# Editing a nanobody against a DUF2218 domain-containing protein

The target is a DUF2218 domain-containing protein from Rothia.

Target sequence: MSDSAYPALETLTARSRALVATDRPARYAKQLASHFGHKILAEEIADGHRLTFNRDGNFGGYADILVQPLDGADRLILHVYAEDAEKRERLEQVVGGHLERFGEKDGLVVTFTPGD

Starting nanobody, numbered sequentially along the chain: QVQLAESGGGLVQAGGSLRLSCAASGRTDGLFTMGWFRQAPGKERDFVAGIQFFDDETYYADSVKGRFTITRDNYKNTLYLQMDSLKPEDTAVYYCKGYTMSDRDGGIEEVWGQGTLVTVSS

Predicted complex (target, then binder):
């Protein structure tokens, strides 16, 4: 049961998803969750972590970092949930940008597609 | 703010060694990756070596693998590049680079040092 100091996920209609191509999905998922968890709330959820972006009462949205099996291999999947397109795009830039820097040697590219 | 200062460059004969240092100062708690780049005369700036602070994973350009070693000292906030078996083609200005998470907006800020010249004579 979520600690609902923050908006319920189902009320957030600006959404996007990225399927990140990597041979090391768990390693990058852990790095991403650890990295942001020093500054913001990071909670365990099914298959990964939920980051809650809230800066001085300004709710920026959620980012879910998931490792899920797909076609016989674990995959790194990011979901962004926000109140509007501007906030969604900001989270995409922040989360995707950090992950691309973490995976620079592997040539990671993070591309979000709007939608659930 | 993070500031980076390189030292240790100089003139060395082919086959020799140098150790470069990069001292990080200021708000270093946000740094998550550091590395070395180099720019030879008339060339673009090229990656040399990097280190991820998360697990100290290191990585190298193919041209320096086996000859160069990147390390860091957390207590002194200093990044090192040990350069062995130097070749004339290693002649370049070597730059230290860091990536830090901005406290302002959570974005990424790049920080560069001013560079240190390494000259490898034949």
């Amino acid at each position: 049961m979520s600690d609902s100091a923050y908006p319920a996920l189902e009320t957030l209609t600006a959404r996007s998803r990225a399927l990140v191509a990597t041979d090391r999905p768990a390693r990058y998922a852990k790095q991403l969750a650890s990295h942001f968890g020093h500054k913001i709330l990071a909670e365990e959820i099914a298959d990964g972590h939920r980051l809650t972006f809230n800066r001085d009462g300004n709710f920026g949205g959620y980012a879910d970092i998931l490792v899920q099996p797909l076609d016989g291999a674990d995959r790194l999947i990011l979901h962004v949930y926000a109140e509007d397109a501007e906030k969604r795009e900001r989270l995409e830039q922040v989360v995707g940008g950090h992950l691309e820097r973490f995976g620079e040697k592997d040539g990671l590219v993070v591309t979000f597609t709007p939608g659930d | 703010q993070v500031q980076l200062a390189e030292s240790g460059g100089g003139l060395v004969q082919a086959g020799g060694s140098l150790r470069l240092s990069c001292a990080a100062s200021g708000r270093t708690d946000g740094l998550f990756t550091m590395g070395w780049f180099r720019q030879a005369p008339g060339k673009e700036r090229d990656f040399v070596a990097g280190i991820q602070f998360f697990d100290d994973e290191t990585y190298y350009a193919d041209s320096v693998k086996g000859r160069f070693t990147i390390t860091r000292d957390n207590y002194k906030n200093t990044l090192y590049l040990q350069m062995d078996s130097l070749k004339p083609e290693d002649t370049a200005v070597y730059y230290c680079k860091g990536y830090t998470m901005s406290d302002r907006d959570g974005g990424i800020e790049e920080v560069w040092g001013q560079g240190t010249l390494v000259t490898v004579s034949s």

Every structure here is computed, and every binding outcome is inferred from those models rather than measured.

## F32→V/D105→H

With F32→V/D105→H, predicted binding is much weaker than for the starting design, our first template. In the template, CDR1's F32 rests against target H35, H98, R101 and F102, while CDR3's D105 forms a salt bridge with target R90. The mutant has no reliable pose, and either edit could be responsible.

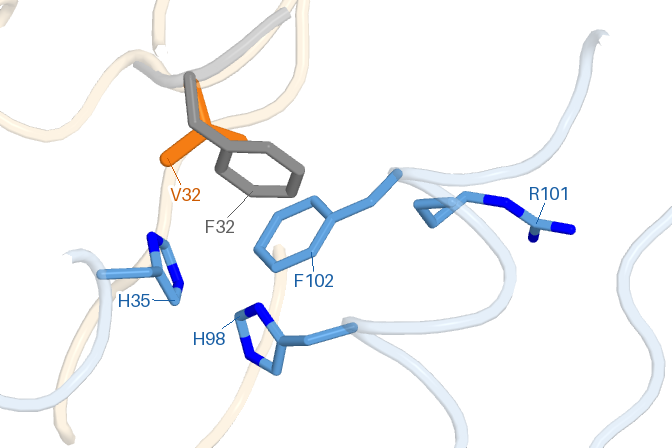
F32→V overlaid on the template's pose, with the old side chain gray, the new one orange and target H35, H98, R101 and F102 blue. In every panel, a dashed line is a polar contact in that particular model; the description keeps to bonds found in a majority of the models.

## D103→Y

D103→Y strengthens predicted binding, and this mutant becomes the template. The CDR3 aspartate makes a salt bridge with target K39 and a backbone hydrogen bond to target R55. Tyrosine gives up both and lies against K39 instead. An aromatic ring may suit lysine's long hydrocarbon stem, though the contacts alone don't explain the gain.

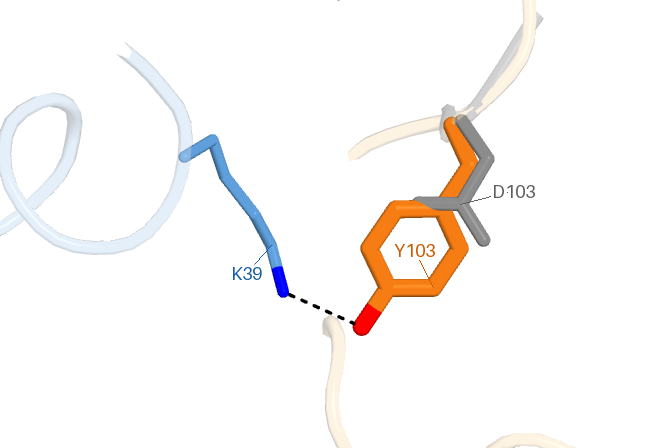
D103→Y beside target K39.

## F32→M

Predicted binding is far weaker with F32→M. Methionine is hydrophobic but flexible, and the mutant cannot be placed with confidence. The patch formed by target H35, H98, R101 and F102 may need phenylalanine's flat, rigid ring.

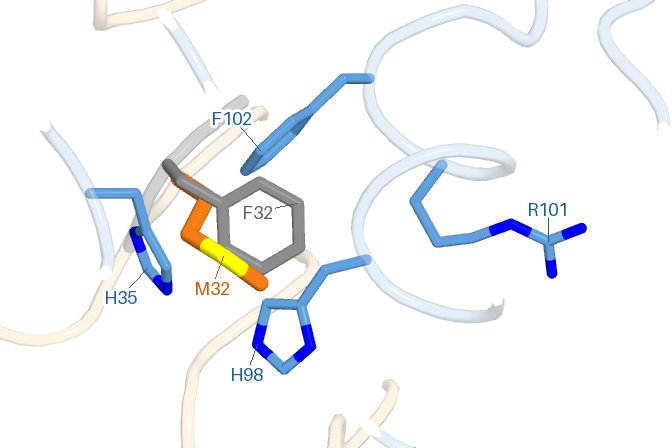
F32→M among target H35, H98, R101 and F102.

## Q52→K

Q52→K sharply weakens predicted binding. This CDR2 glutamine hydrogen-bonds to target Q31 and to the backbone of target F102, a residue it also leans on. Lysine yields no dependable pose, perhaps because it cannot accept a hydrogen bond and brings positive charge to an arginine-rich surface.

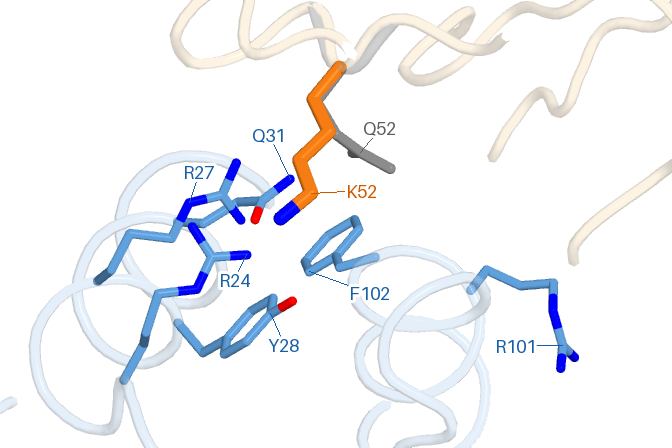
Q52→K overlaid on the template's pose, near target R27, Q31, R101 and F102.

## Y99→R/G107→R

The Y99→R/G107→R mutant has much weaker predicted binding. In the template's CDR3, Y99 lies against target R101 and hydrogen-bonds to target E104, while G107 only grazes target R90 and H98. No clear pose emerges for the mutant. Repulsion from the target's arginines is plausible for either edit.

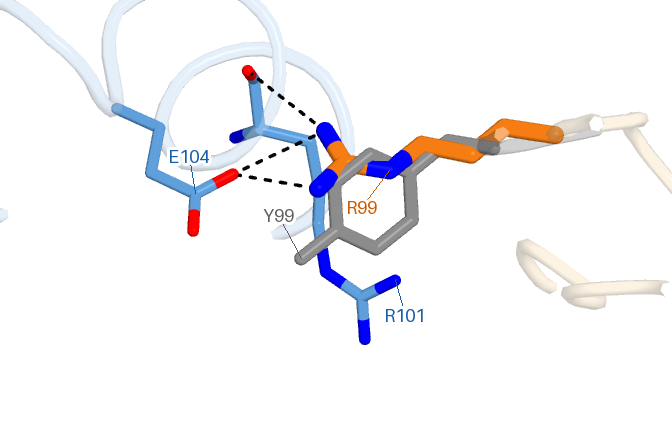
Y99→R beside target R101 and E104.

## F32→Y/D55→L

Together, F32→Y and D55→L make predicted binding far weaker. One adds a hydroxyl to a closely surrounded ring, and the other removes a CDR2 salt bridge to target R27. The resulting pose is uncertain, and this mutant cannot separate the two effects.

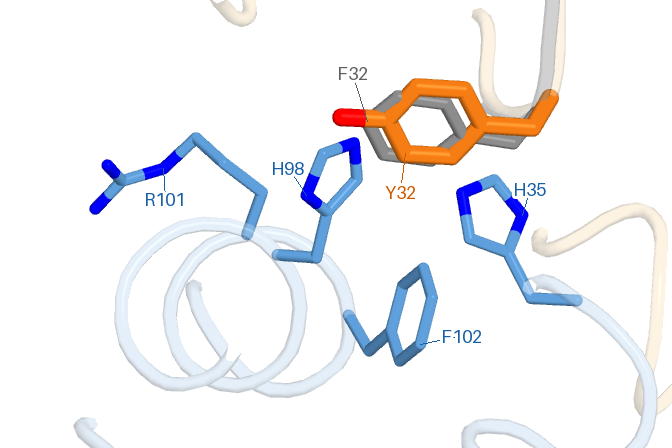
F32→Y overlaid on the template's pose, with target H35, H98, R101 and F102.

## Y103→I

Y103→I leaves predicted binding about the same, so the template keeps tyrosine. Isoleucine loses the contact with target K39 but makes a backbone hydrogen bond to target R55, while binder D29 picks up a salt bridge with K39. An aromatic ring appears unnecessary here.

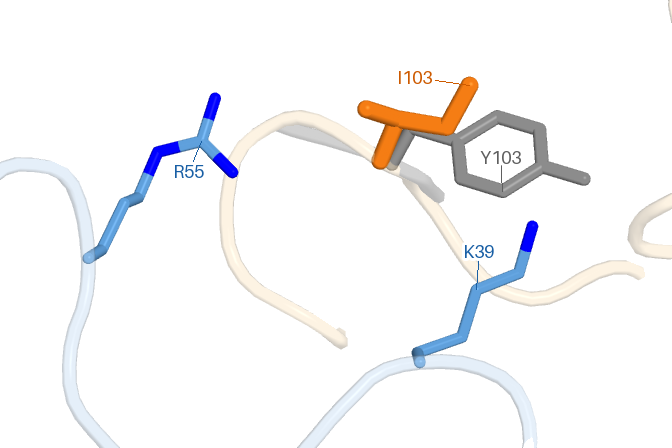
Y103→I near target K39 and R55.

## D55→N

Predicted binding becomes much weaker with D55→N. Asparagine is nearly the same shape as aspartate but is neutral, so it cannot keep the salt bridge to target R27. The lack of a credible pose after so small a change suggests that the charge itself matters.

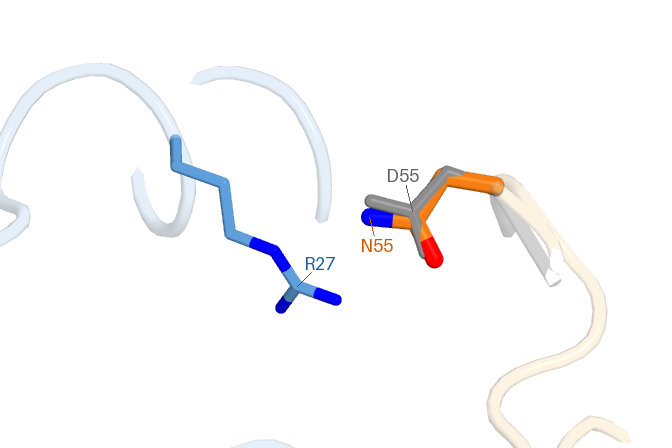
D55→N overlaid on the template's pose, beside target R27.

## Y59→T

With Y59→T, predicted binding is essentially unchanged, and the edit is not kept. Both side chains touch target K105 from CDR2, so the smaller threonine seems sufficient for this contact.

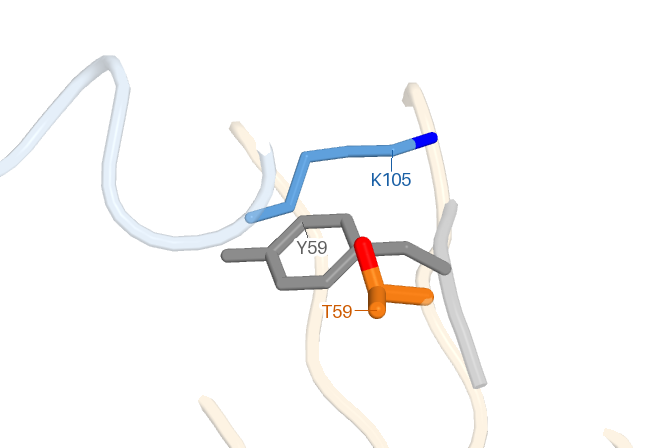
Y59→T beside target K105.

## F32→Y

On its own, F32→Y gives far weaker predicted binding. The ring is retained, yet the model finds no convincing pose. The added hydroxyl may not fit among target H35, H98, R101 and F102, or may be buried without a hydrogen-bond partner.

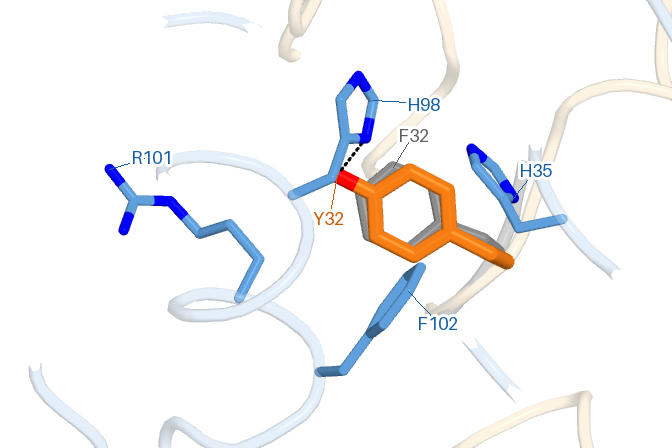
F32→Y among target H35, H98, R101 and F102.

## D105→Q/I108→L

D105→Q/I108→L weakens predicted binding. Glutamine loses aspartate's salt bridge and backbone hydrogen bond to target R90 and only brushes the surface. Leucine, also in CDR3, keeps isoleucine's contacts with target G97, H98 and R101. Elsewhere, binder Q52 gains a hydrogen bond to the backbone of target R101, and binder F54 loses touch with target S34. The missing salt bridge is a likely cause, but it is not isolated.

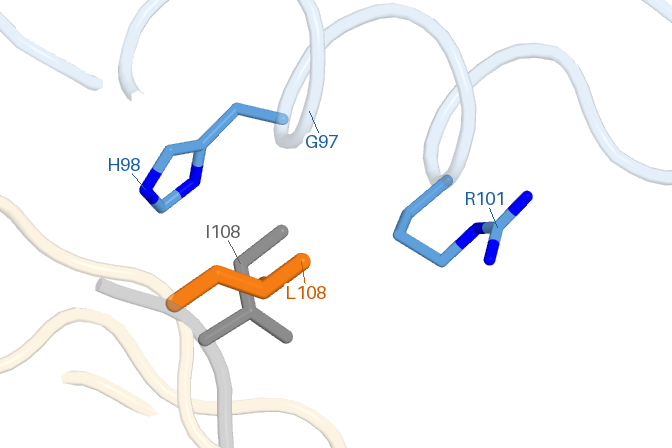
I108→L against target G97, H98 and R101.

## I108→V

Predicted binding is stronger with I108→V, which joins the template. Valine is one carbon shorter and still meets target H98 and R101, though not G97 in this model. Meanwhile, target K39 trades its contact with binder Y103 for a salt bridge with binder D29. The smaller side chain may let the loop settle more comfortably, but the contacts give no definite reason.

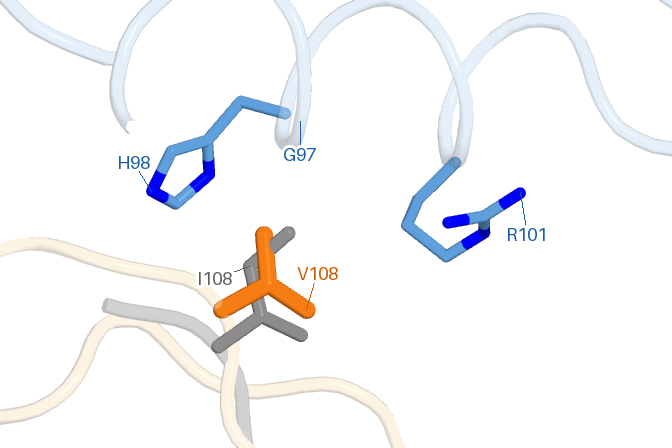
I108→V near target G97, H98 and R101.

## Y99→E

Y99→E makes predicted binding much weaker. Tyrosine touches target R101 and E104 and hydrogen-bonds to the latter. Glutamate gains a salt bridge with R101 but puts its negative charge next to E104. Binder E110 also pairs with target R101, while binder K97 brings a like charge near it. Repulsion and the lost ring probably outweigh the new salt bridges.

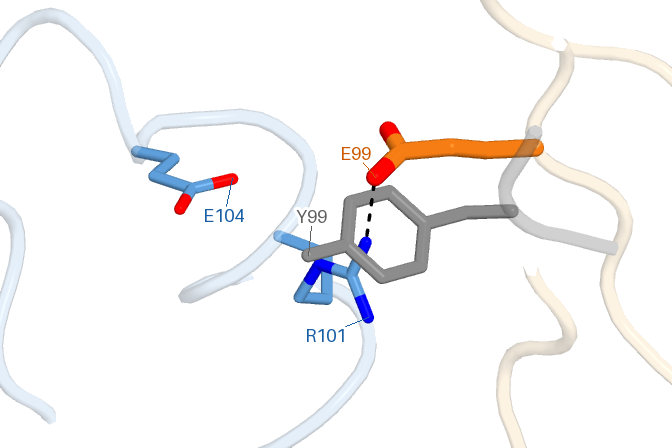
Y99→E beside target R101 and E104.

## Y103→D/G106→W

The Y103→D/G106→W mutant shows stronger predicted binding and becomes the template. Tryptophan keeps glycine's backbone hydrogen bond to target H98 and extends from CDR3 onto target I40, F53, N54, R55 and V94. The restored aspartate regains its salt bridge with target K39, and binder Y59 adds a hydrogen bond to target E104. Covering a partly hydrophobic patch with a large ring is an appealing explanation, although the credit belongs to the pair.

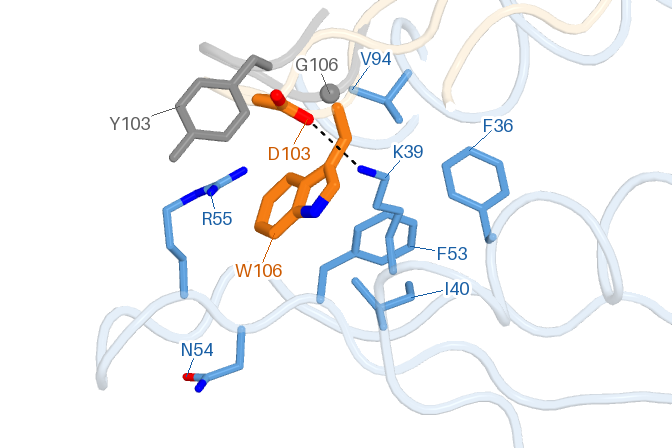
G106→W and Y103→D with target F36, K39, I40, F53, N54, R55 and V94.

## R104→G/V108→T

Predicted binding weakens with R104→G/V108→T. In CDR3, glycine loses arginine's backbone hydrogen bond to target R55, and the neighboring D103 loses its salt bridge with target K39. Threonine still touches target H98 and R101, but puts a hydroxyl where valine has a methyl. A looser loop or a more polar contact could be to blame.

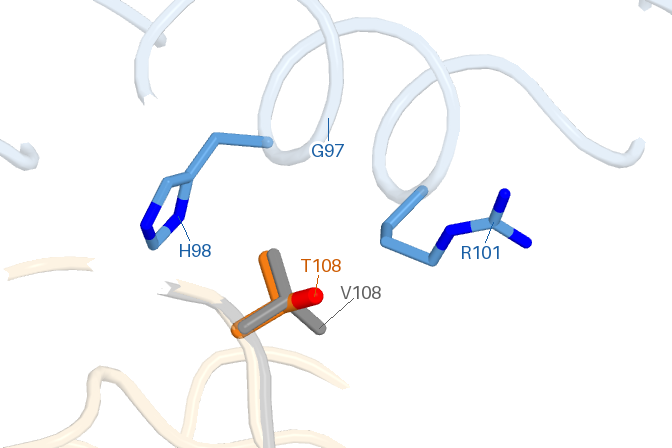
V108→T near target G97, H98 and R101.

## Y99→I

Y99→I results in weaker predicted binding. Isoleucine still rests on target R101 but cannot make tyrosine's hydrogen bond to target E104. Farther away, binder F32 loses contact with target H98, and binder E57 with target K105. Tyrosine seems to suit this site by serving both an arginine and a glutamate.

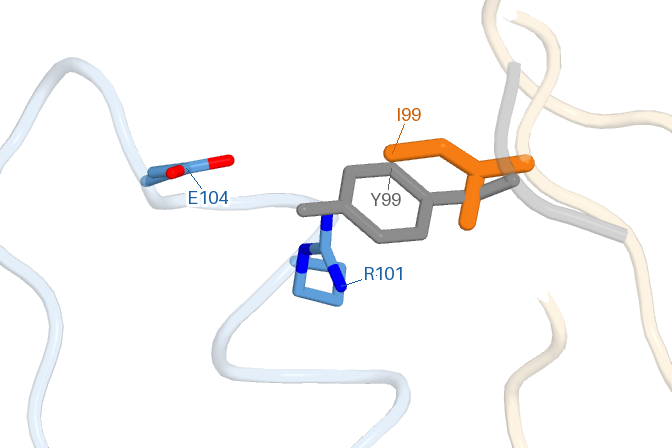
Y99→I beside target R101 and E104.

## D55→S/R104→G

With D55→S/R104→G, predicted binding is far weaker. Serine cannot form the salt bridge to target R27, and glycine may loosen the backbone that bonds to target R55. There is no trustworthy pose to inspect, but the result matches the other mutants that remove the charge of binder D55.

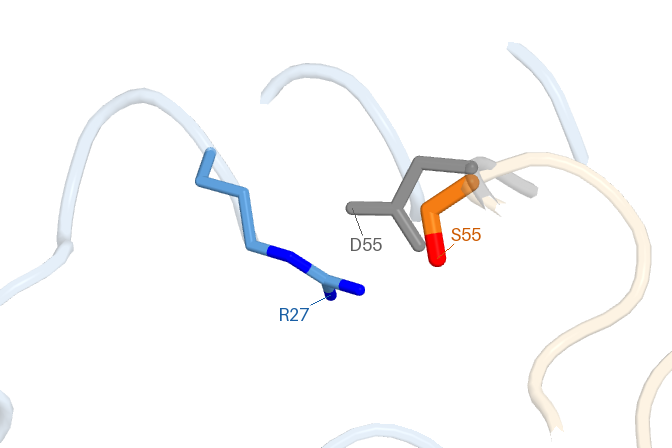
D55→S overlaid on the template's pose, beside target R27.

## D103→E/R104→E

Predicted binding holds steady with D103→E/R104→E, and the template stays. Glutamate at binder position 103 keeps the salt bridge with target K39, and both edited residues keep their backbone hydrogen bonds to target R55. Position 104 probably tolerates the charge reversal because its contact runs through the backbone.

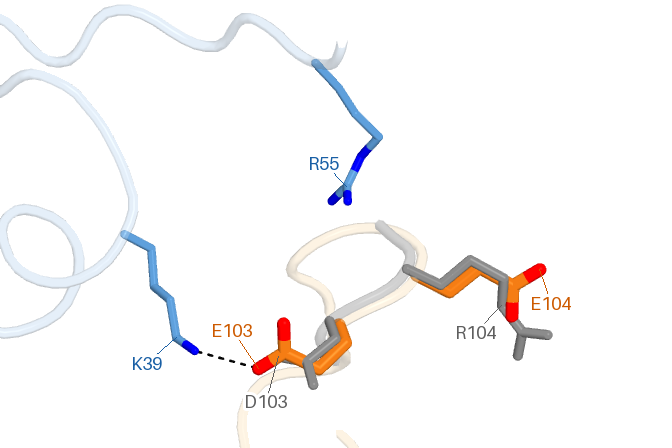
D103→E and R104→E near target K39 and R55.

## The final design: G106→W/I108→V

The best design is the template produced by Y103→D/G106→W. Since position 103 is back to aspartate, it differs from the start only by G106→W and I108→V. Its predicted binding is much stronger than the starting nanobody's, and its interface is modelled with confidence.

Final sequence: QVQLAESGGGLVQAGGSLRLSCAASGRTDGLFTMGWFRQAPGKERDFVAGIQFFDDETYYADSVKGRFTITRDNYKNTLYLQMDSLKPEDTAVYYCKGYTMSDRDWGVEEVWGQGTLVTVSS

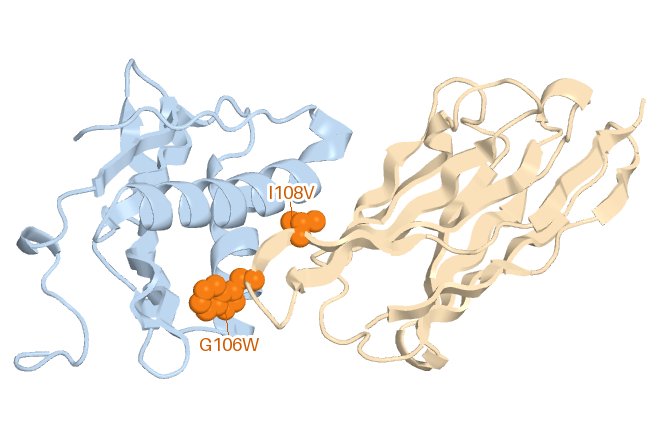
The final complex, with the target pale blue, the binder pale orange and side chains that differ from the start as orange spheres.

## What this target wants from a binder

The predictions favor phenylalanine at binder position 32, against target H35, H98, R101 and F102. They also favor glutamine at 52 for hydrogen bonds, aspartate at 55 facing target R27, and tyrosine at 99 spanning target R101 and E104. Every mutant that alters one of these has weaker predicted binding. Binder F54 and M101 add packing and E57 adds salt bridges, but their importance is untested.

The predicted gains come from CDR3. The best combination has a small hydrophobic valine at 108 and a tryptophan at 106 reaching toward target I40, F53 and V94, alongside aspartate at 103. Binder positions 59, 103 and 104 accept some variety, although glycine at 104 and the loss of D105 appear only in double mutants with weaker predicted binding.

The models argue against neutralizing binder D55, putting a positive charge at 52, placing either charge at 99, or adding even a hydroxyl to binder F32.